# Reading a minibinder interface on a Paracoccus DUF3775 protein

The target is a DUF3775 domain-containing protein from Paracoccus, and the sequence used here may be a single domain of it.

Target sequence: MLHVTADKIAFVILLAREADSAHGNAARAELREFLDGLNADELAGLVAIMWVGRETFLPDELSEAFETAQAERGERPGDYLTAEPQLADFLEVGLAALGLSPEDEADRIQHPV

The binder is a helical minibinder of 63 residues.

Starting binder: SEKELRKAIRNFVIKHFPSLSLQDKAIRYGYKAVIESNPEAKEIIKEILGDKFEEFEKAVKAV

Predicted starting complex, target first:
């Protein structure tokens, strides 16, 4: 269970990639604002997917990664996520390792039959 | 096994570090030091753990 919808994951990936551009200050601010609007479970879900993508946890350890991220008390997960320069890459790799893709979700919706 | 070593490293770090950034750094350098036998990473994890380093090595060695 991801605890965060595929649409929200895809939006984070989009903003994180735009934030890396030469004119990415607006995208970085928007990324931060979007993350600030997510609930704690959604943020822990994003952290867990990123950790799978970075191979800190294996794909079959996603629940353990989520519980670890959910238990944290010392740091705002949004701050942690925005500080990761490879956030978009790790989220994409994490989704792929879990057998998921934002593009596959969009294709499923657009081609229901 | 490598999976059991990874779990031991994570469990030790999570027990001793409450923040995501410090846990993340300590786990990454812990993996490199123990699994990859990287001597530079070993010095870094020793600095991060301080007086907990001996306890860390004992926990990992027990795996």
């Amino acid at each position: 269970m991801l605890h965060v919808t595929a649409d929200k994951i895809a939006f984070v990936i989009l903003l994180a990639r735009e934030a890396d551009s030469a004119h990415g200050n607006a995208a970085r601010a928007e990324l931060r604002e979007f993350l600030d609007g997510l609930n704690a479970d959604e943020l822990a879900g994003l952290v867990a997917i990123m950790w799978v993508g970075r191979e800190t946890f294996l794909p079959d350890e996603l629940s353990e990664a989520f519980e670890t991220a959910q238990a944290e008390r010392g740091e705002r997960p949004g701050d942690y996520l925005t500080a990761e320069p490879q956030l978009a890459d790790f989220l994409e790799v994490g989704l792929a390792a879990l057998g998921l893709s934002p593009e596959d979700e969009a294709d499923r919706i657009q081609h229901p039959v | 096994s490598e999976k059991e070593l990874r779990k031991a490293i994570r469990n030790f770090v999570i027990k001793h570090f409450p923040s995501l950034s410090l846990q993340d750094k300590a786990i990454r350098y812990g993996y490199k030091a123990v699994i990859e036998s990287n001597p530079e990473a070993k010095e870094i994890i020793k600095e991060i753990l301080g007086d907990k380093f001996e306890e860390f090595e004992k926990a990992v060695k027990a795996v």

The site spans helices and loops. It includes the target's aromatic Trp51, Phe57 and Tyr80, the basic Arg54, and an acidic stretch containing Asp60, Glu61, Glu64, Glu67, Glu72 and Glu75.

All structures and binding effects here are computed estimates, and none has been measured. Each design is compared with its parent, the best design up to that point. Replacements are always in the binder.

## Design 1: Tyr31Gln

Is binding better after Tyr31Gln?

Prediction: No, it is worse. In the parent, Tyr31 on helix 2 rests against the target's Thr56 and hydrogen bonds to its backbone. With glutamine, no reliable binding position emerges. Glutamine can also form hydrogen bonds, so the ring's reach and flat surface are probably what is missed. The starting binder remains the parent.

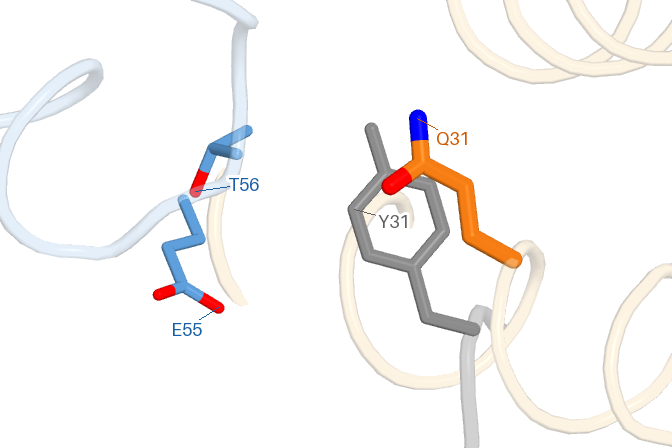
Tyr31Gln near the target's Glu55 and Thr56, with the old side chain gray, the new one orange and target residues blue. In every panel, a dashed line is a polar contact in that particular model; the text counts only contacts that most of the models share.

## Design 2: Ser19Gly

Does Ser19Gly make the binder bind the target better?

Prediction: Yes, binding goes up. Ser19, in the loop before helix 2, only brushes the target's Glu72 and Glu75. Gly19 hydrogen bonds to Glu72 through its backbone, although the binder's Arg10 loses its bond to the target's Thr56 backbone. Glycine allows backbone angles that other residues resist, which may help the loop settle. This design becomes the parent.

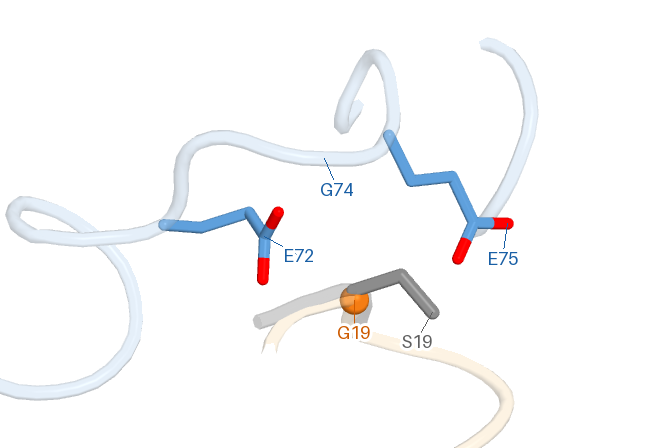
Ser19Gly beside the target's Glu72, Gly74 and Glu75.

## Design 3: Lys3Arg and Arg10Met

Would Lys3Arg with Arg10Met strengthen the binder's grip?

Prediction: No, it weakens the grip greatly. Both positions lie on helix 1. The parent's Lys3 lies against the target's Leu58 and Glu61 and pairs with Asp60, while Arg10 leans on Phe57 and forms salt bridges with Glu61 and Glu64. The variant cannot be placed with confidence. Losing the charge at position 10 is the likelier cause, but neither replacement is tested alone.

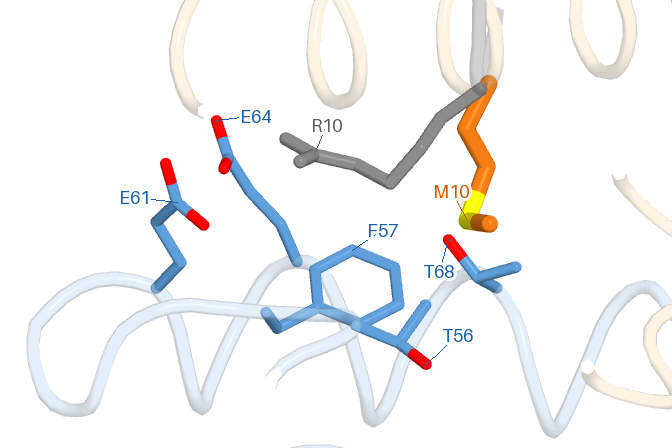
Arg10Met with the target's Thr56, Phe57, Glu61, Glu64 and Thr68.

## Design 4: Arg10Met and Phe53Tyr

Do Arg10Met and Phe53Tyr together affect binding?

Prediction: They seem to, and binding weakens sharply. The binder's Phe53, on helix 4, has no lasting contact with the target, whereas methionine at position 10 cannot form arginine's salt bridges. Again the complex is uncertain. Arg10Met is common to this design and the previous one, which strengthens the suspicion without excluding an effect of its partners.

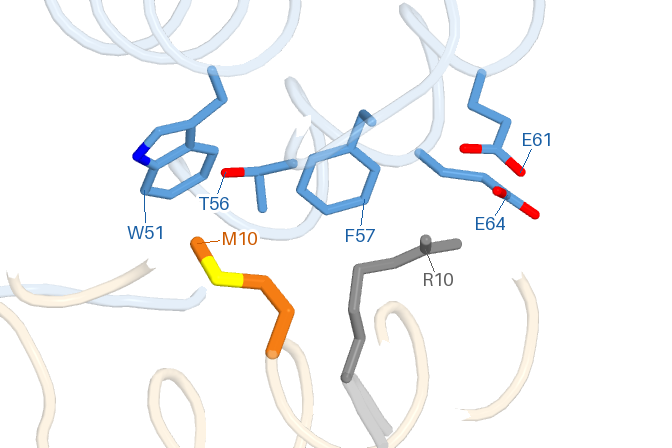
Arg10Met with the target's Trp51, Thr56, Phe57, Glu61 and Glu64.

## Design 5: Ile14Glu and Asp24Tyr

Is binding better after Ile14Glu and Asp24Tyr?

Prediction: No, it is far worse. Ile14 on helix 1 normally sits against the target's Thr68. Asp24 on helix 2 forms a salt bridge with Arg54 and both touches and hydrogen bonds to Tyr80. No dependable arrangement is found for the variant. Glutamate brings negative charge toward an acidic surface, and tyrosine swaps a compact ion-pair partner for bulk, so either could be responsible.

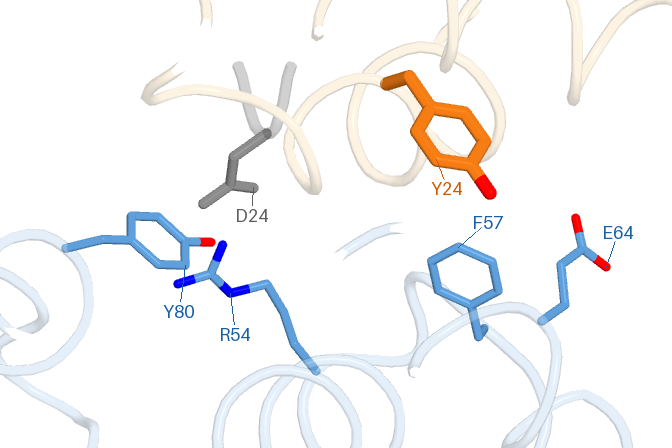
Asp24Tyr, laid onto the parent's pose, with the target's Arg54, Phe57, Glu64 and Tyr80.

## Design 6: Gln23Arg

Does Gln23Arg improve binding to the target?

Prediction: No, it binds much worse. In this parent, Gln23 on helix 2 only grazes the target's Thr68 and Glu72. Arginine might seem a natural partner for the glutamate, yet the binder's placement becomes uncertain. The contacts do not explain why, and the Ser19Gly design stays the parent.

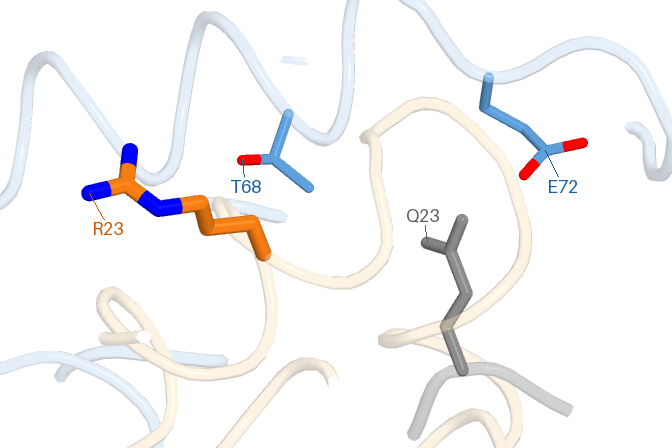
Gln23Arg, laid onto the parent's pose, near the target's Thr68 and Glu72.

## Design 7: Ser21Ile and Gln23Arg

Would Ser21Ile together with Gln23Arg tighten the grip?

Prediction: Yes, it strengthens binding greatly. On helix 2, Ser21 hydrogen bonds to the target's Glu75 through both backbone and side chain. Ile21 keeps the backbone bond and lays its nonpolar side chain against Glu75 and Tyr80. Arg23 goes beyond glutamine's light touch, resting on Thr68 and bonding to the backbone of Glu67 and Thr68.

Elsewhere, the binder's Arg10, Pro18 and Leu20 gain packing against the target's Glu64, Glu72 and Ala69, respectively. Lys3 leaves Glu61, and Gly19 and Leu20 let go of Glu72.

Only Ser21Ile separates this design from design 6, so isoleucine makes the difference when Arg23 is present, perhaps by seating the helix where arginine can reach the target's backbone. Its effect alone is unknown. Both replacements carry forward into the new parent.

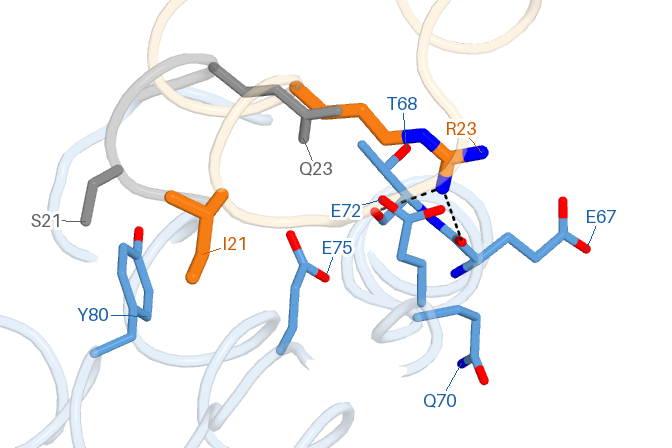
Ser21Ile and Gln23Arg with the target's Glu67, Thr68, Gln70, Glu72, Glu75 and Tyr80.

## Design 8: Leu20Asp

Does Leu20Asp change how the binder holds the target?

Prediction: It seems to, with a steep drop in binding. Leu20 on helix 2 nestles among the target's Trp51, Ala69, Gln70, Ala71, Pro77 and Tyr80, and its backbone bonds to Gln70 and Glu75. With aspartate there is no convincing complex. Burying a charge in this largely nonpolar pocket is probably costly.

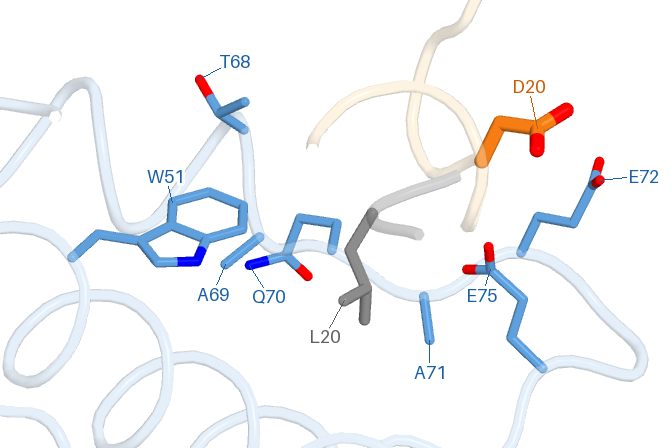
Leu20Asp, laid onto the parent's pose, with the target's Trp51, Thr68 to Glu72, and Glu75.

## Design 9: Asp24Tyr

Is binding better after Asp24Tyr on its own?

Prediction: No, it is much worse. The parent's Asp24 fits against the target's Trp51 and Tyr80, hydrogen bonds to Tyr80 and pairs with Arg54. Tyrosine leaves the binding position unresolved. Here this replacement suffices for the loss, presumably because the ring is both uncharged and too large.

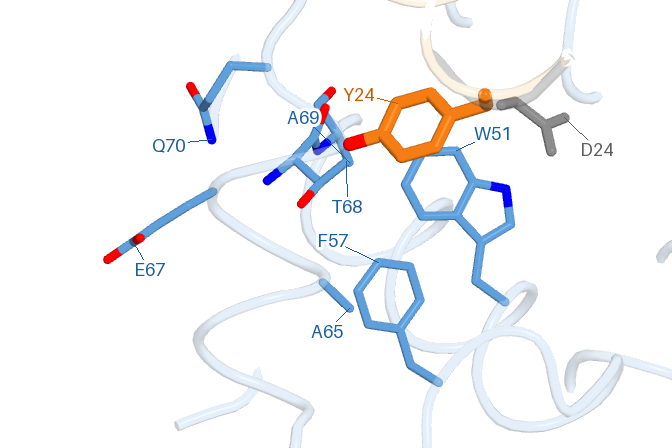
Asp24Tyr, laid onto the parent's pose, with target residues including Trp51, Phe57 and Thr68.

## Design 10: Tyr31Ile

Does Tyr31Ile make the binder bind better?

Prediction: No, it binds far worse. Ile31 scarcely reaches the target's Thr56, where tyrosine both packs and bonds to the backbone. The binder's Lys7 and Arg10 also lose their salt bridges to the target's Glu64, and Arg10 stops packing against it. Neither polar glutamine nor nonpolar isoleucine stands in for tyrosine, suggesting that its ring and hydroxyl work together.

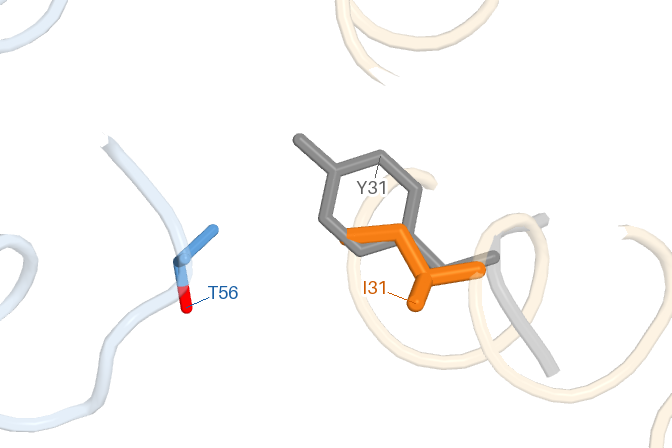
Tyr31Ile beside the target's Thr56.

## Design 11: Asn11His and Leu22Lys

Would Asn11His with Leu22Lys strengthen the grip?

Prediction: No, it weakens the grip considerably. Position 11 on helix 1 only skims the target's Glu64, before and after. On helix 2, Leu22 just touches Glu75, and lysine finds no stable partner. The binder shifts, losing the packing of Arg10 on the target's Glu64 and of Pro18 on Glu72. The faint contacts at the replaced positions do not account for so large an effect.

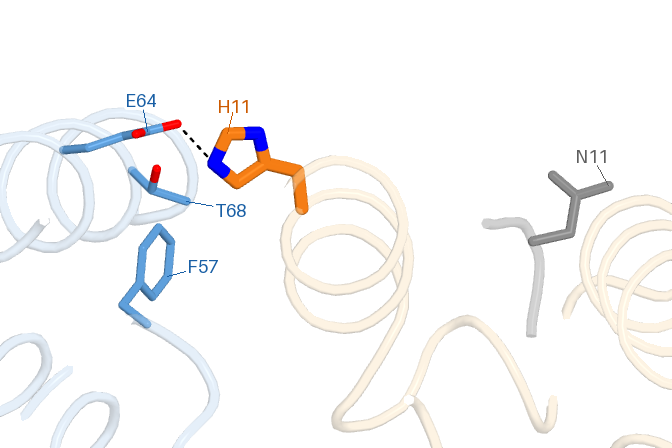
Asn11His, with the old binder laid onto the new pose, near the target's Phe57, Glu64 and Thr68.

## Design 12: Leu20Phe

Does Leu20Phe affect binding?

Prediction: It appears to, and binding is much weaker. Phenylalanine still occupies the pocket formed by the target's Trp51, Ala69, Pro77 and Tyr80, and adds packing on Glu72 and Glu75. However, it gives up leucine's contacts with Gln70 and Ala71, including the backbone-to-backbone bond with Gln70.

The binder's Arg10, Gly19 and Arg23 gain polar contacts, but Lys7 loses its salt bridge to the target's Glu64, Arg10 its packing there, and Pro18 its packing on Glu72. The larger ring probably alters how the binder sits, so being nonpolar seems insufficient here.

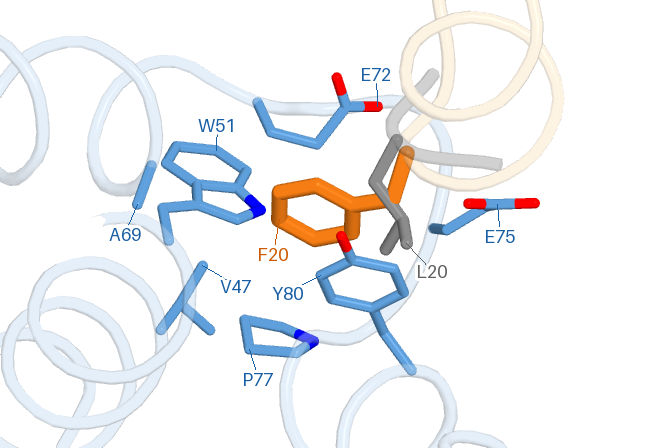
Leu20Phe, with the old binder laid onto the new pose, among target residues including Val47, Trp51, Pro77 and Tyr80.

## Design 13: Lys3Gln and Arg10Ile

Is binding better after Lys3Gln and Arg10Ile?

Prediction: No, it is far worse. The parent's Lys3 touches the target's Leu58, and Arg10 engages Phe57, Glu61 and Glu64. Neither new side chain keeps a steady contact. The binder moves, with Pro18 losing the target's Glu72 and Leu20 losing Gln70. Removing positive charge from helix 1 plausibly loosens the whole interface, though the replacements cannot be separated.

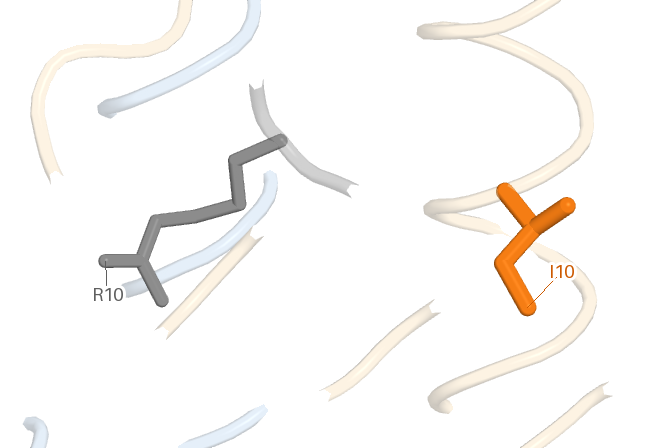
Arg10Ile, with the old binder laid onto the new pose and no target residue near enough to draw.

## Design 14: Arg6Lys and Ile27Val

Do Arg6Lys and Ile27Val make the binder bind better?

Prediction: No, it binds much worse. Arg6 on helix 1 bonds to the backbone of the target's Glu55 and Thr56, while Ile27 on helix 2 lightly touches Thr56, Phe57 and Thr68. Although both replacements are conservative, no trustworthy placement results. Lysine lacks arginine's broad hydrogen-bonding head, and valine may leave a gap. Either could matter.

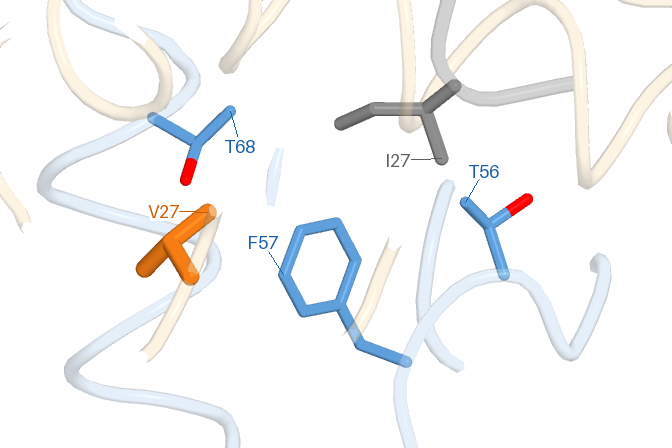
Ile27Val, laid onto the parent's pose, near the target's Thr56, Phe57 and Thr68.

## Design 15: Ile14Met and Leu20Arg

Would Ile14Met with Leu20Arg give a firmer grip?

Prediction: No, it weakens the grip greatly. The parent's Ile14 rests on the target's Thr68, and Leu20 fills the pocket by Trp51 and Tyr80. The variant has no well-defined binding position. A long, charged arginine probably fits that pocket poorly, consistent with the other replacements of Leu20, but methionine may contribute.

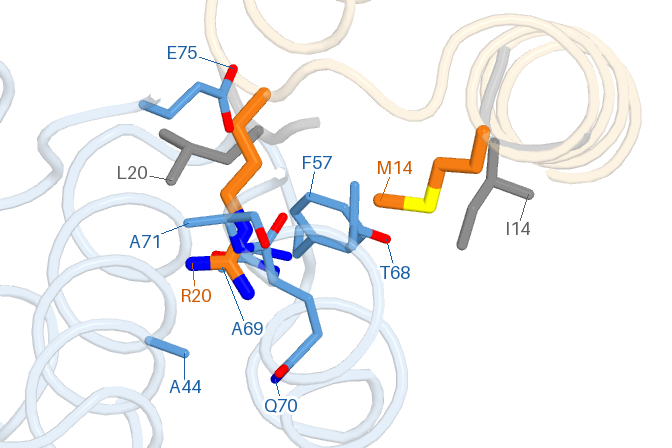
Leu20Arg and Ile14Met, laid onto the parent's pose, with target residues including Phe57, Thr68, Gln70 and Glu75.

## Design 16: Arg10Gln and Asp24Asn

Do Arg10Gln and Asp24Asn affect binding?

Prediction: They seem to, and binding falls sharply. Neutral amides cannot reproduce the salt bridges from the binder's Arg10 to the target's Glu61 and Glu64, or from Asp24 to Arg54. The complex is left in doubt. Asparagine nearly matches aspartate in size, which points toward charge, although either position could be responsible.

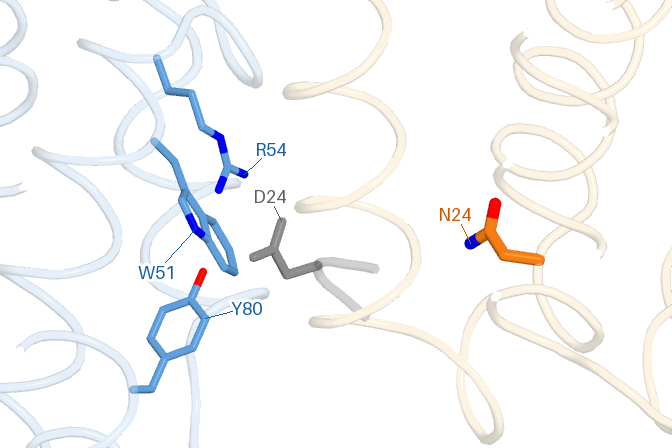
Asp24Asn, laid onto the parent's pose, with the target's Trp51, Arg54 and Tyr80.

## What does this target want from a binder?

The best overall is design 7, carrying Ser19Gly, Ser21Ile and Gln23Arg. It is predicted to bind far better than the starting binder, with a confidently modelled interface.

Final binder: SEKELRKAIRNFVIKHFPGLILRDKAIRYGYKAVIESNPEAKEIIKEILGDKFEEFEKAVKAV

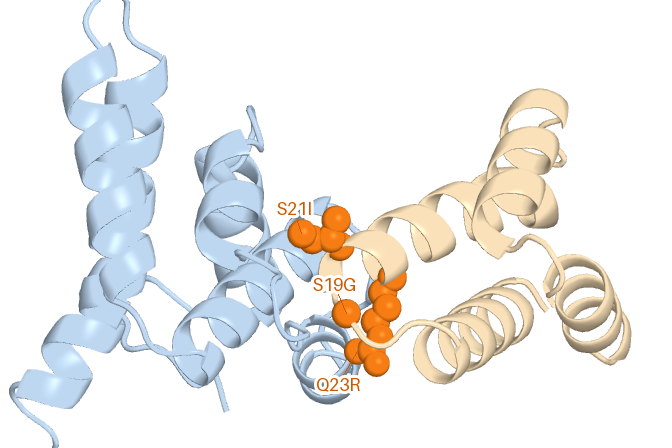
The final complex, with the target pale blue, the binder pale orange and side chains that differ from the start as orange spheres.

On the binder's helix 2, the predictions favor leucine at position 20 for the pocket by the target's Trp51 and Tyr80, a small acid at 24 for Arg54 and Tyr80, and tyrosine at 31 for Thr56. They favor Ile21 and Arg23 as a pair, covering the target's Glu75 and Tyr80 and reaching the backbone of Glu67 and Thr68, with glycine at 19 in the preceding loop.

On helix 1, they favor keeping Arg10 and Lys7 facing the target's glutamates, Arg6 at the backbone of Glu55 and Thr56, and Ile14 on Thr68. This evidence is less direct, since Lys7 is never replaced and the others change only in combinations.

The predictions disfavor charge or an aromatic ring at binder position 20, bulk at 24, shorter side chains at 31, neutral residues at 10, and Arg23 without Ile21. On this acidic site, positive charge appears to help only where the surrounding fit lets it reach a partner.